# Reading an antibody interface with ribonuclease VapC

The starting design is an antibody Fv that lays its long CDR-H3 loop across a patch of helices, strands and loops on ribonuclease VapC.

Target sequence: MNGKCLLDTNIVIGLFAAEPAVMQGLREAEQVFIPSIVIGELYYGALHSTRAEENVVRIEQLVASSAILNCDVVTARHYGGIKNELRREGRPVPENDLWIAALALQYQLTLITRDKHFAEIPDLQ

Starting design: VH: QVQLVESGGGVVRPGRSLRLSCAASGFTFSFYAMNWVRQAPGKGLEWVAYIGNDGSEKYYRDSVKGRFTISRDDSKNTLYLQMNSLRTEDTAVYYCARGKIGISLEGSLIDTMDVWGLGTTVTVSS VL: DIVMTQSPLSLSVTPGEPASISCRSSQSVQRSRGNSYLDWYLQKPGHSPQLLIYLASNRFSGVPDRFSGSGSGTEYTLKISRVEAEDVGVYYCMQNFDYPRTFGQGTKLEIK

Backbone model:
């Protein structure tokens, strides 16, 4: 990983686990950002877990120290464009993934993910 | 309150073994990587070993490879350092240190030692 | 191994005056795209080390703003704008750019 990067949920989970490939890739990145939507997915998973209170504290520590990107009107414009293009081509992508991709396009970031759904999105790096 | 307490140090002759323990409390141990760092009498700090959160990734300084084994037991909130074939140059205070991992506000990976134990003394002498 | 060289190895400072500690690495500890993997630690007399600065310039939680870090590539500096009695101890830089992680030799700060 190099350049300016945006992480999906699975990569942040790998960061929490200190997975070697994730750690090495993030060391090589110029800048790393986390979407606020990813934080939402982490909270959802934490509240369903047997260690909810501990996992919530872990998420809050990450948020306090990390560069978080929020969706705004410009993000929404990218979202609308991506969604219409995928609909015309019959290639659906989950809603949260569309918002994450929209942030990546808005800020010209490389999306770091294990999810093949993102390969369907035009102009996404 | 976050705390790390080392134990298991002592005085031993060269070639013998010791096992150090580091008891963790006040935080979720399994969420953190862990380190051992040592300090010879009157000398500076020297990183010794690292173990990742799930215990699968381990790194050692070259001078201890093959002699020292880092391990963890998350059910006991305890980090270990098994030290075999001890040498006089292994004489030091041994600290355990918690690895903080995150992303900075500037977007850089954080991987640092944010909490340190009190240390346990190992003396290897004939 | 990446060798970390500190200077000075010892300094005496009048309370209220500034102090500056340099750390040089044998190779860059900065990724080509700007990340500097250089931390500063303080070991007060009789205590274990404590984190002061991470990623060259970020103060750890609870560290007074009189401490600042800067630098790039192979050259890094810790500055204390107004030294206080509680700042006495040994300061270490450490790189976490590559394994093994390595410390500088330490800089002992004393009060005149």

Every structure and binding outcome here is a computer prediction, with nothing measured. Binder residues carry the prefix H: (heavy) or L: (light), and unprefixed residues belong to the target. Numbering is sequential along each chain.

In CDR-H3, H:I103 rests against L15, V32 and S66, and H:L109 against M23, L26 and R27, while the backbone between them hydrogen-bonds to the target. Around this center, CDR-H1 meets E54 and R58, CDR-H2 covers A17 and P20, and CDR-L1 follows the stretch from R27 to E30. Each mutant is built on, and compared with, the best design so far, called the template.

## The surface around R27

Carrying N to R at position L:35, the binder is predicted to bind less well than the template. L:N35 hydrogen-bonds to the backbone of A29. Arginine may be too long to serve the same partner, although the mutant cannot be placed reliably enough to tell. Asparagine stays.

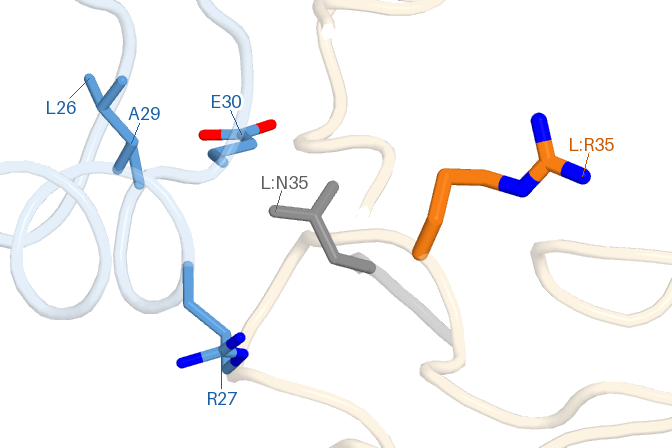
N to R at position L:35 beside R27, A29 and E30, with the old side chain gray, the new one orange and target residues blue. In every panel, a dashed line is a polar contact in that particular model; the discussion ignores those that don't recur across predictions.

Assuming the binder acquires G to E at position H:107 and D to G at position H:111, the complex is expected to be far less stable. H:G107 pairs its backbone with that of V32, while H:D111 touches M23 and forms a salt bridge with R27. The new arrangement is uncertain, but glycine cannot supply that bridge, and glutamate may crowd the backbone pairing. Either could be responsible, and neither is kept.

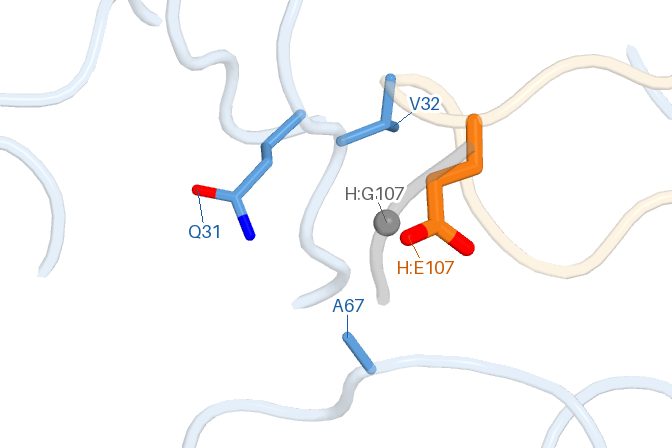
G to E at position H:107, overlaid on the template's pose near Q31, V32 and A67.

Here is the takeaway for L to W at position H:109 with Y to Q at position L:37: predicted binding deteriorates sharply. H:L109 nestles among M23, L26 and R27, and L:Y37 lies against R27 and hydrogen-bonds to its backbone. Without a dependable mutant structure, we can only infer that tryptophan overfills the leucine's space, that glutamine offers less packing surface than a ring, or both. The template stands.

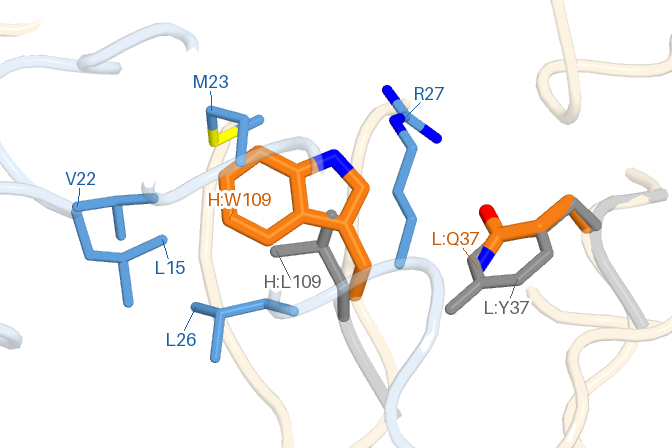
L to W at position H:109 and Y to Q at position L:37, overlaid on the template's pose near M23, L26 and R27.

## The CDR-H1 and CDR-L1 flanks

F to K at position H:31 is computed to be unfavorable for binding. H:F31 lies across E54, N55 and R58, with a hydrogen bond from its backbone to R58. Lysine might seem a partner for E54, but it probably sacrifices broad ring packing and brings positive charge near R58. Its own contacts are unresolved, and phenylalanine remains.

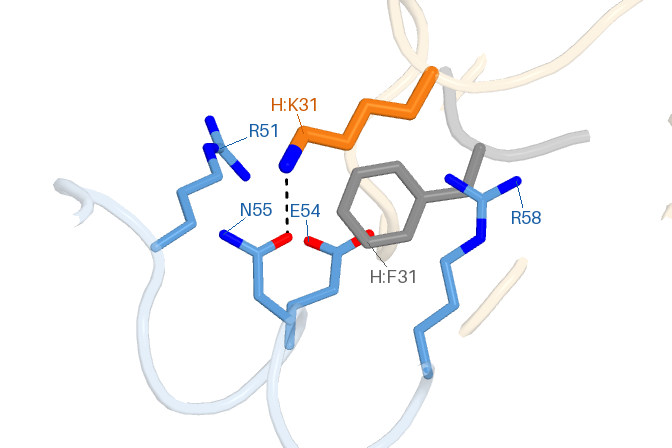
F to K at position H:31, with E54, N55 and R58.

If R to D at position L:33 is engineered in, the target is predicted to find the binder a looser partner. L:R33 leans on N2 and E30. Where aspartate settles is unclear, but it is shorter and could be repelled by E30. The replacement is dropped.

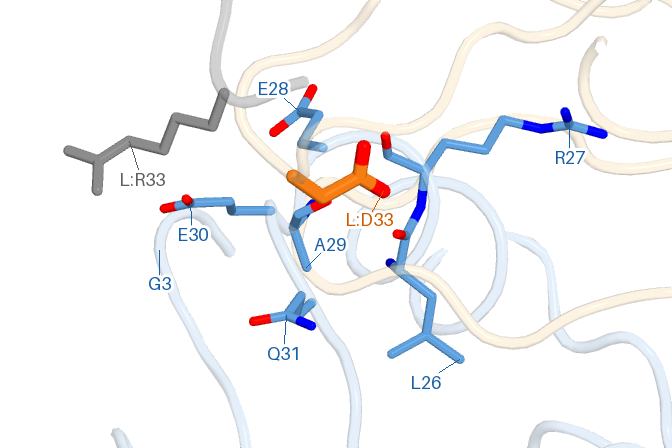
R to D at position L:33, superimposed on the template's pose near E28, E30 and Q31.

With T to R at position H:28, the binder's modelled binding is impaired relative to the template. H:T28 touches E54, so a salt bridge might seem within reach, yet no trustworthy placement emerges for the mutant. The contacts do not explain this result, and threonine stays.

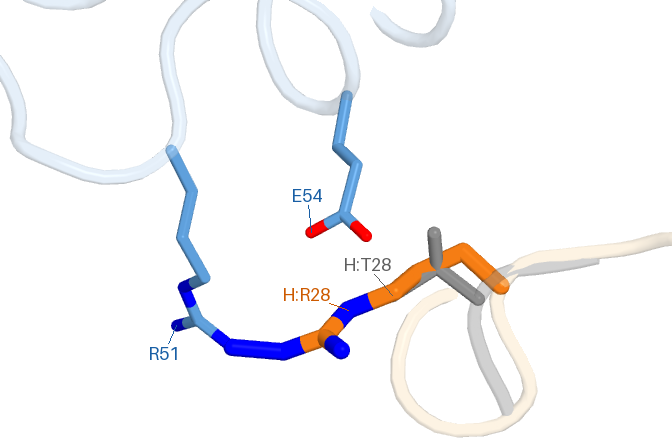
T to R at position H:28, with R51 and E54.

## CDR-H2 and the patch around P20

Assuming the binder takes on E to I at position H:57 and Y to F at position L:37, the complex is predicted to be more stable. H:I57 meets P20 as glutamate does, perhaps suiting the nonpolar ring better. L:F37 still lies against R27 but, lacking a hydroxyl, gives up the hydrogen bond. Elsewhere, H:F31 loses its backbone bond to R58, and H:I101 leaves A18. The contacts alone do not explain the gain, and neither replacement can be credited separately. Both enter the template.

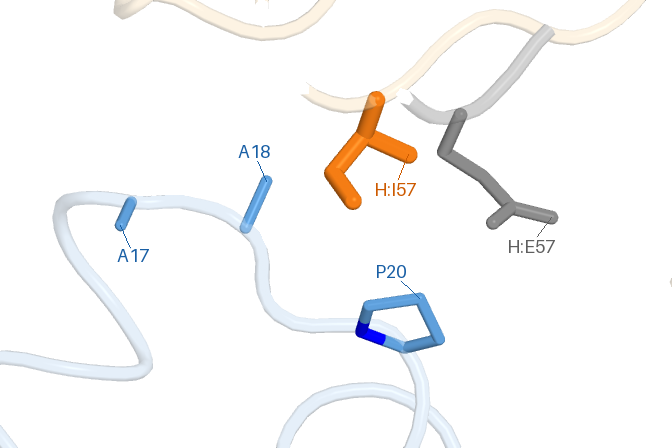
E to I at position H:57, with A17, A18 and P20.

The takeaway for I to M at position H:57 is that predicted binding holds roughly steady. Methionine keeps the P20 contact and also reaches E19, while H:Y50 meets A18 and H:F31 regains its bond to R58. Added contacts need not bring a net benefit, possibly because a flexible side chain is costly to hold still. The template keeps isoleucine.

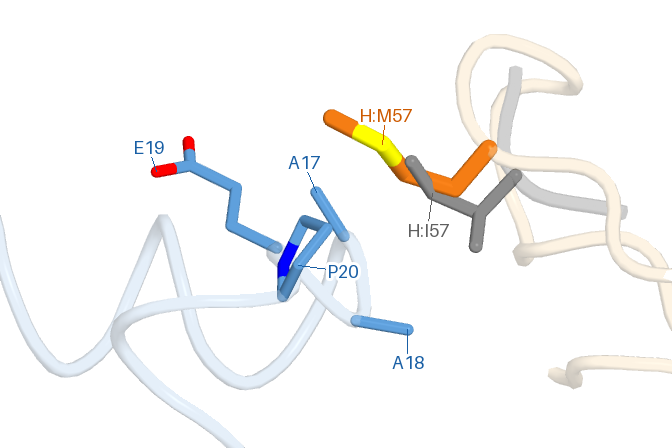
I to M at position H:57, with A18, E19 and P20.

D to F at position H:54 with L to E at position H:105 is computed to be strongly unfavorable. H:D54 only grazes A17, whereas H:L105 rests on S65 and S66 and pairs its backbone with that of S65. A charge in that close approach could be costly, as could a bulky ring at H:54. The mutant's geometry is too uncertain to say which, and both are discarded.

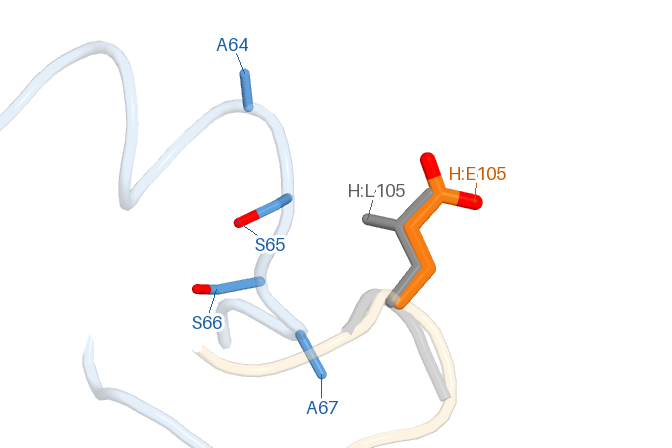
L to E at position H:105, with A64, S65 and S66.

If I to T at position H:57 is introduced, the target is expected to find a tighter partner. Threonine touches P20 just as isoleucine does, so the contacts leave the gain unexplained. A small, uncharged but polar side chain may suit a partly exposed site. H:T57 joins the template.

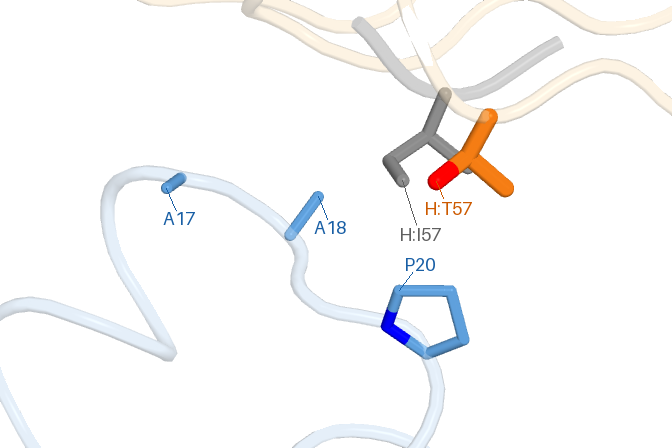
I to T at position H:57, with A17, A18 and P20.

## The nonpolar patch at L15 and V32

Carrying I to T at position H:103 and F to Q at position L:37, the binder is predicted to be severely impaired in binding. H:I103 packs against L15, V32 and S66, and L:F37 against R27. Both replacements put polar groups where nonpolar surface does the packing, a plausible cause, though the mutant has no reliable structure and their shares cannot be separated. The template is unchanged.

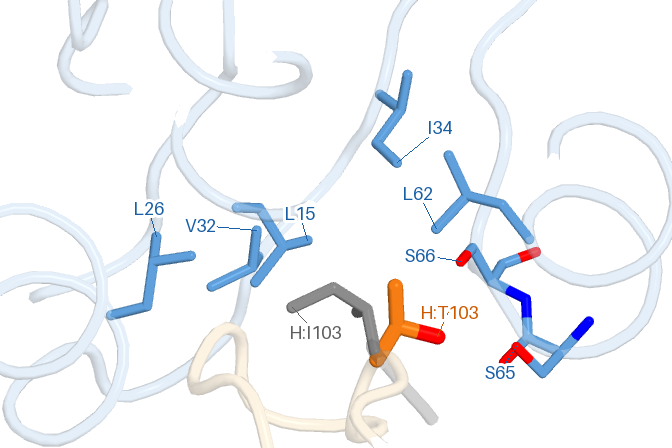
I to T at position H:103, overlaid on the template's pose near L15, V32 and S66.

Should the binder acquire I to L at position H:103, the modelled complex becomes more stable. Leucine retains L15 and V32 and reaches I34. The backbone bond to S65 persists, while the packing and bond to S66 go, as does the bond from H:E106's backbone to Q31. Leucine branches one carbon farther out than isoleucine, which probably fits this nonpolar surface better. H:L103 is carried forward.

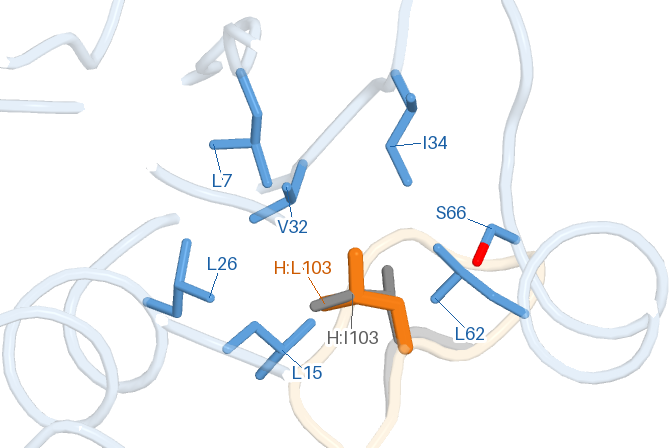
I to L at position H:103, with L15, V32, I34 and S66.

## The rim of the interface

For Y to H at position H:32 with R to D at position L:31, the takeaway is that predicted binding deteriorates greatly. In the current template, H:Y32 merely brushes Q61, while L:R31 lies along R27 and E28 and forms a salt bridge with E28. Reversing that charge is the natural suspect, but the mutant's contacts are unknown and histidine may contribute. Neither replacement is retained.

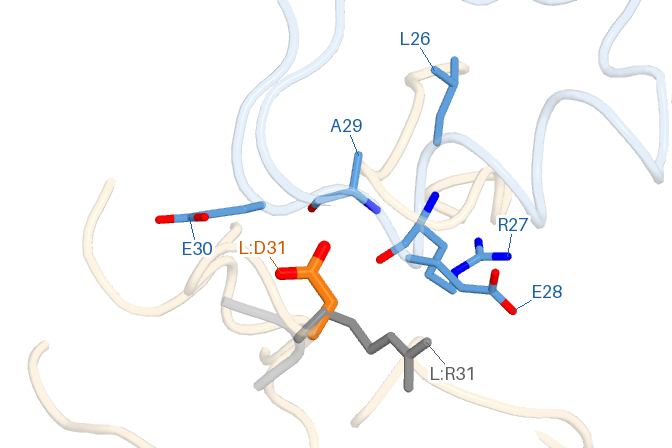
R to D at position L:31, superimposed on the template's pose near R27, E28 and E30.

N to P at position H:53 with S to N at position H:104 is computed to be strongly favorable. Proline gives up asparagine's hydrogen bond to the F16 backbone but covers A18 as well as A17. Where H:S104 now only skims S65, S66 and A67, H:N104 bonds backbone to backbone with S65. Proline may stiffen its loop against the alanines, though the credit belongs to the pair.

CDR-H1 also adjusts. H:S30 switches its hydrogen bond from R51 to E54, H:T28 loses its bond to E54, and H:F31 trades its backbone bond to R58 for packing against V57 and Q61. Both replacements join the template.

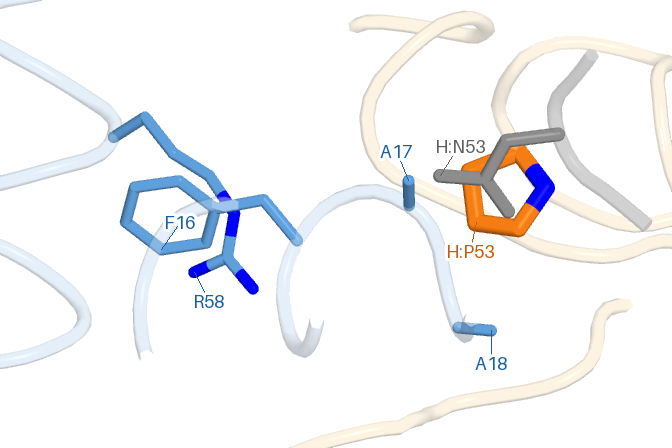
N to P at position H:53, with F16, A17 and A18.

If G to I at position L:34 and F to W at position L:37 are engineered in, the target is predicted to find an essentially unchanged partner. L:G34 scarcely reaches E28 and A29, whereas isoleucine rests on E30, and tryptophan preserves the ring contact with R27. L:S32 and L:R33 also meet E30, the latter with a salt bridge. Why these additions bring no clear gain is not evident, and the template stands.

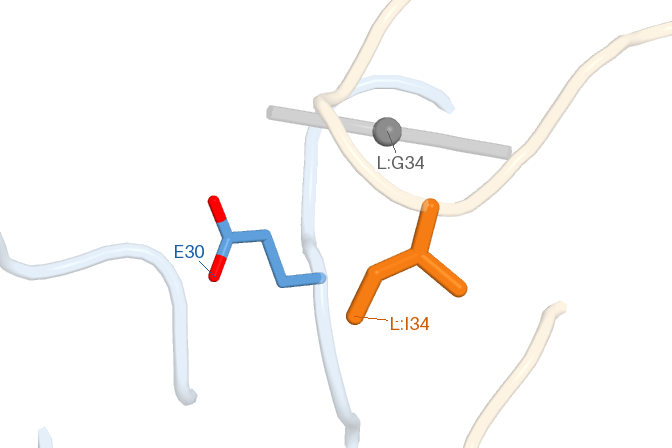
G to I at position L:34 beside E30, with the template overlaid on the mutant's pose.

## What VapC asks of a binder

The best design carries H:P53, H:T57, H:L103, H:N104 and L:F37. It is predicted to bind far better than the start, and its interface is modelled with confidence.

Final design: VH: QVQLVESGGGVVRPGRSLRLSCAASGFTFSFYAMNWVRQAPGKGLEWVAYIGPDGSTKYYRDSVKGRFTISRDDSKNTLYLQMNSLRTEDTAVYYCARGKIGLNLEGSLIDTMDVWGLGTTVTVSS VL: DIVMTQSPLSLSVTPGEPASISCRSSQSVQRSRGNSFLDWYLQKPGHSPQLLIYLASNRFSGVPDRFSGSGSGTEYTLKISRVEAEDVGVYYCMQNFDYPRTFGQGTKLEIK

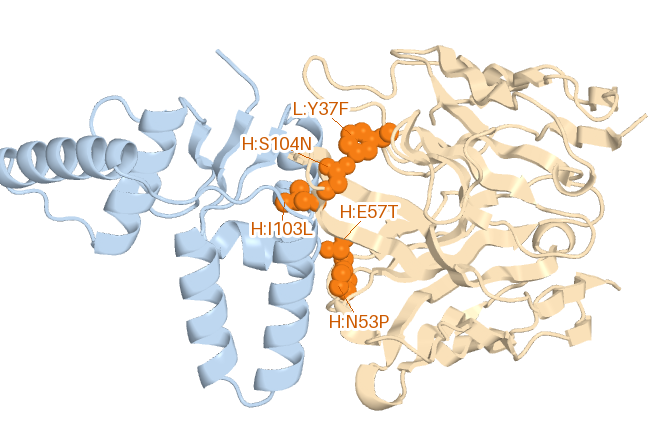
The whole final complex, with the target pale blue, the binder pale orange and side chains that differ from the start as orange spheres.

The predictions favor a CDR-H3 that pairs its backbone with V32 and S65 and presents aliphatic side chains. Leucine is preferred at H:103. The best design also has leucines at H:105 and H:109, glycine at H:107 and aspartate at H:111 facing R27, although these are tested only in paired replacements.

Around that center, the predictions favor phenylalanine at H:31, threonine at H:28 and H:57, and H:P53 together with H:N104. On the light chain, they favor arginines at L:31 (tested only in a pair) and L:33 near the acidic E28 and E30, asparagine over arginine at L:35, and an aromatic ring at L:37 against R27. They argue against acidic residues in place of those arginines, long basic residues at H:28 or H:31, and combinations that add polarity or bulk where CDR-H3 packs closely.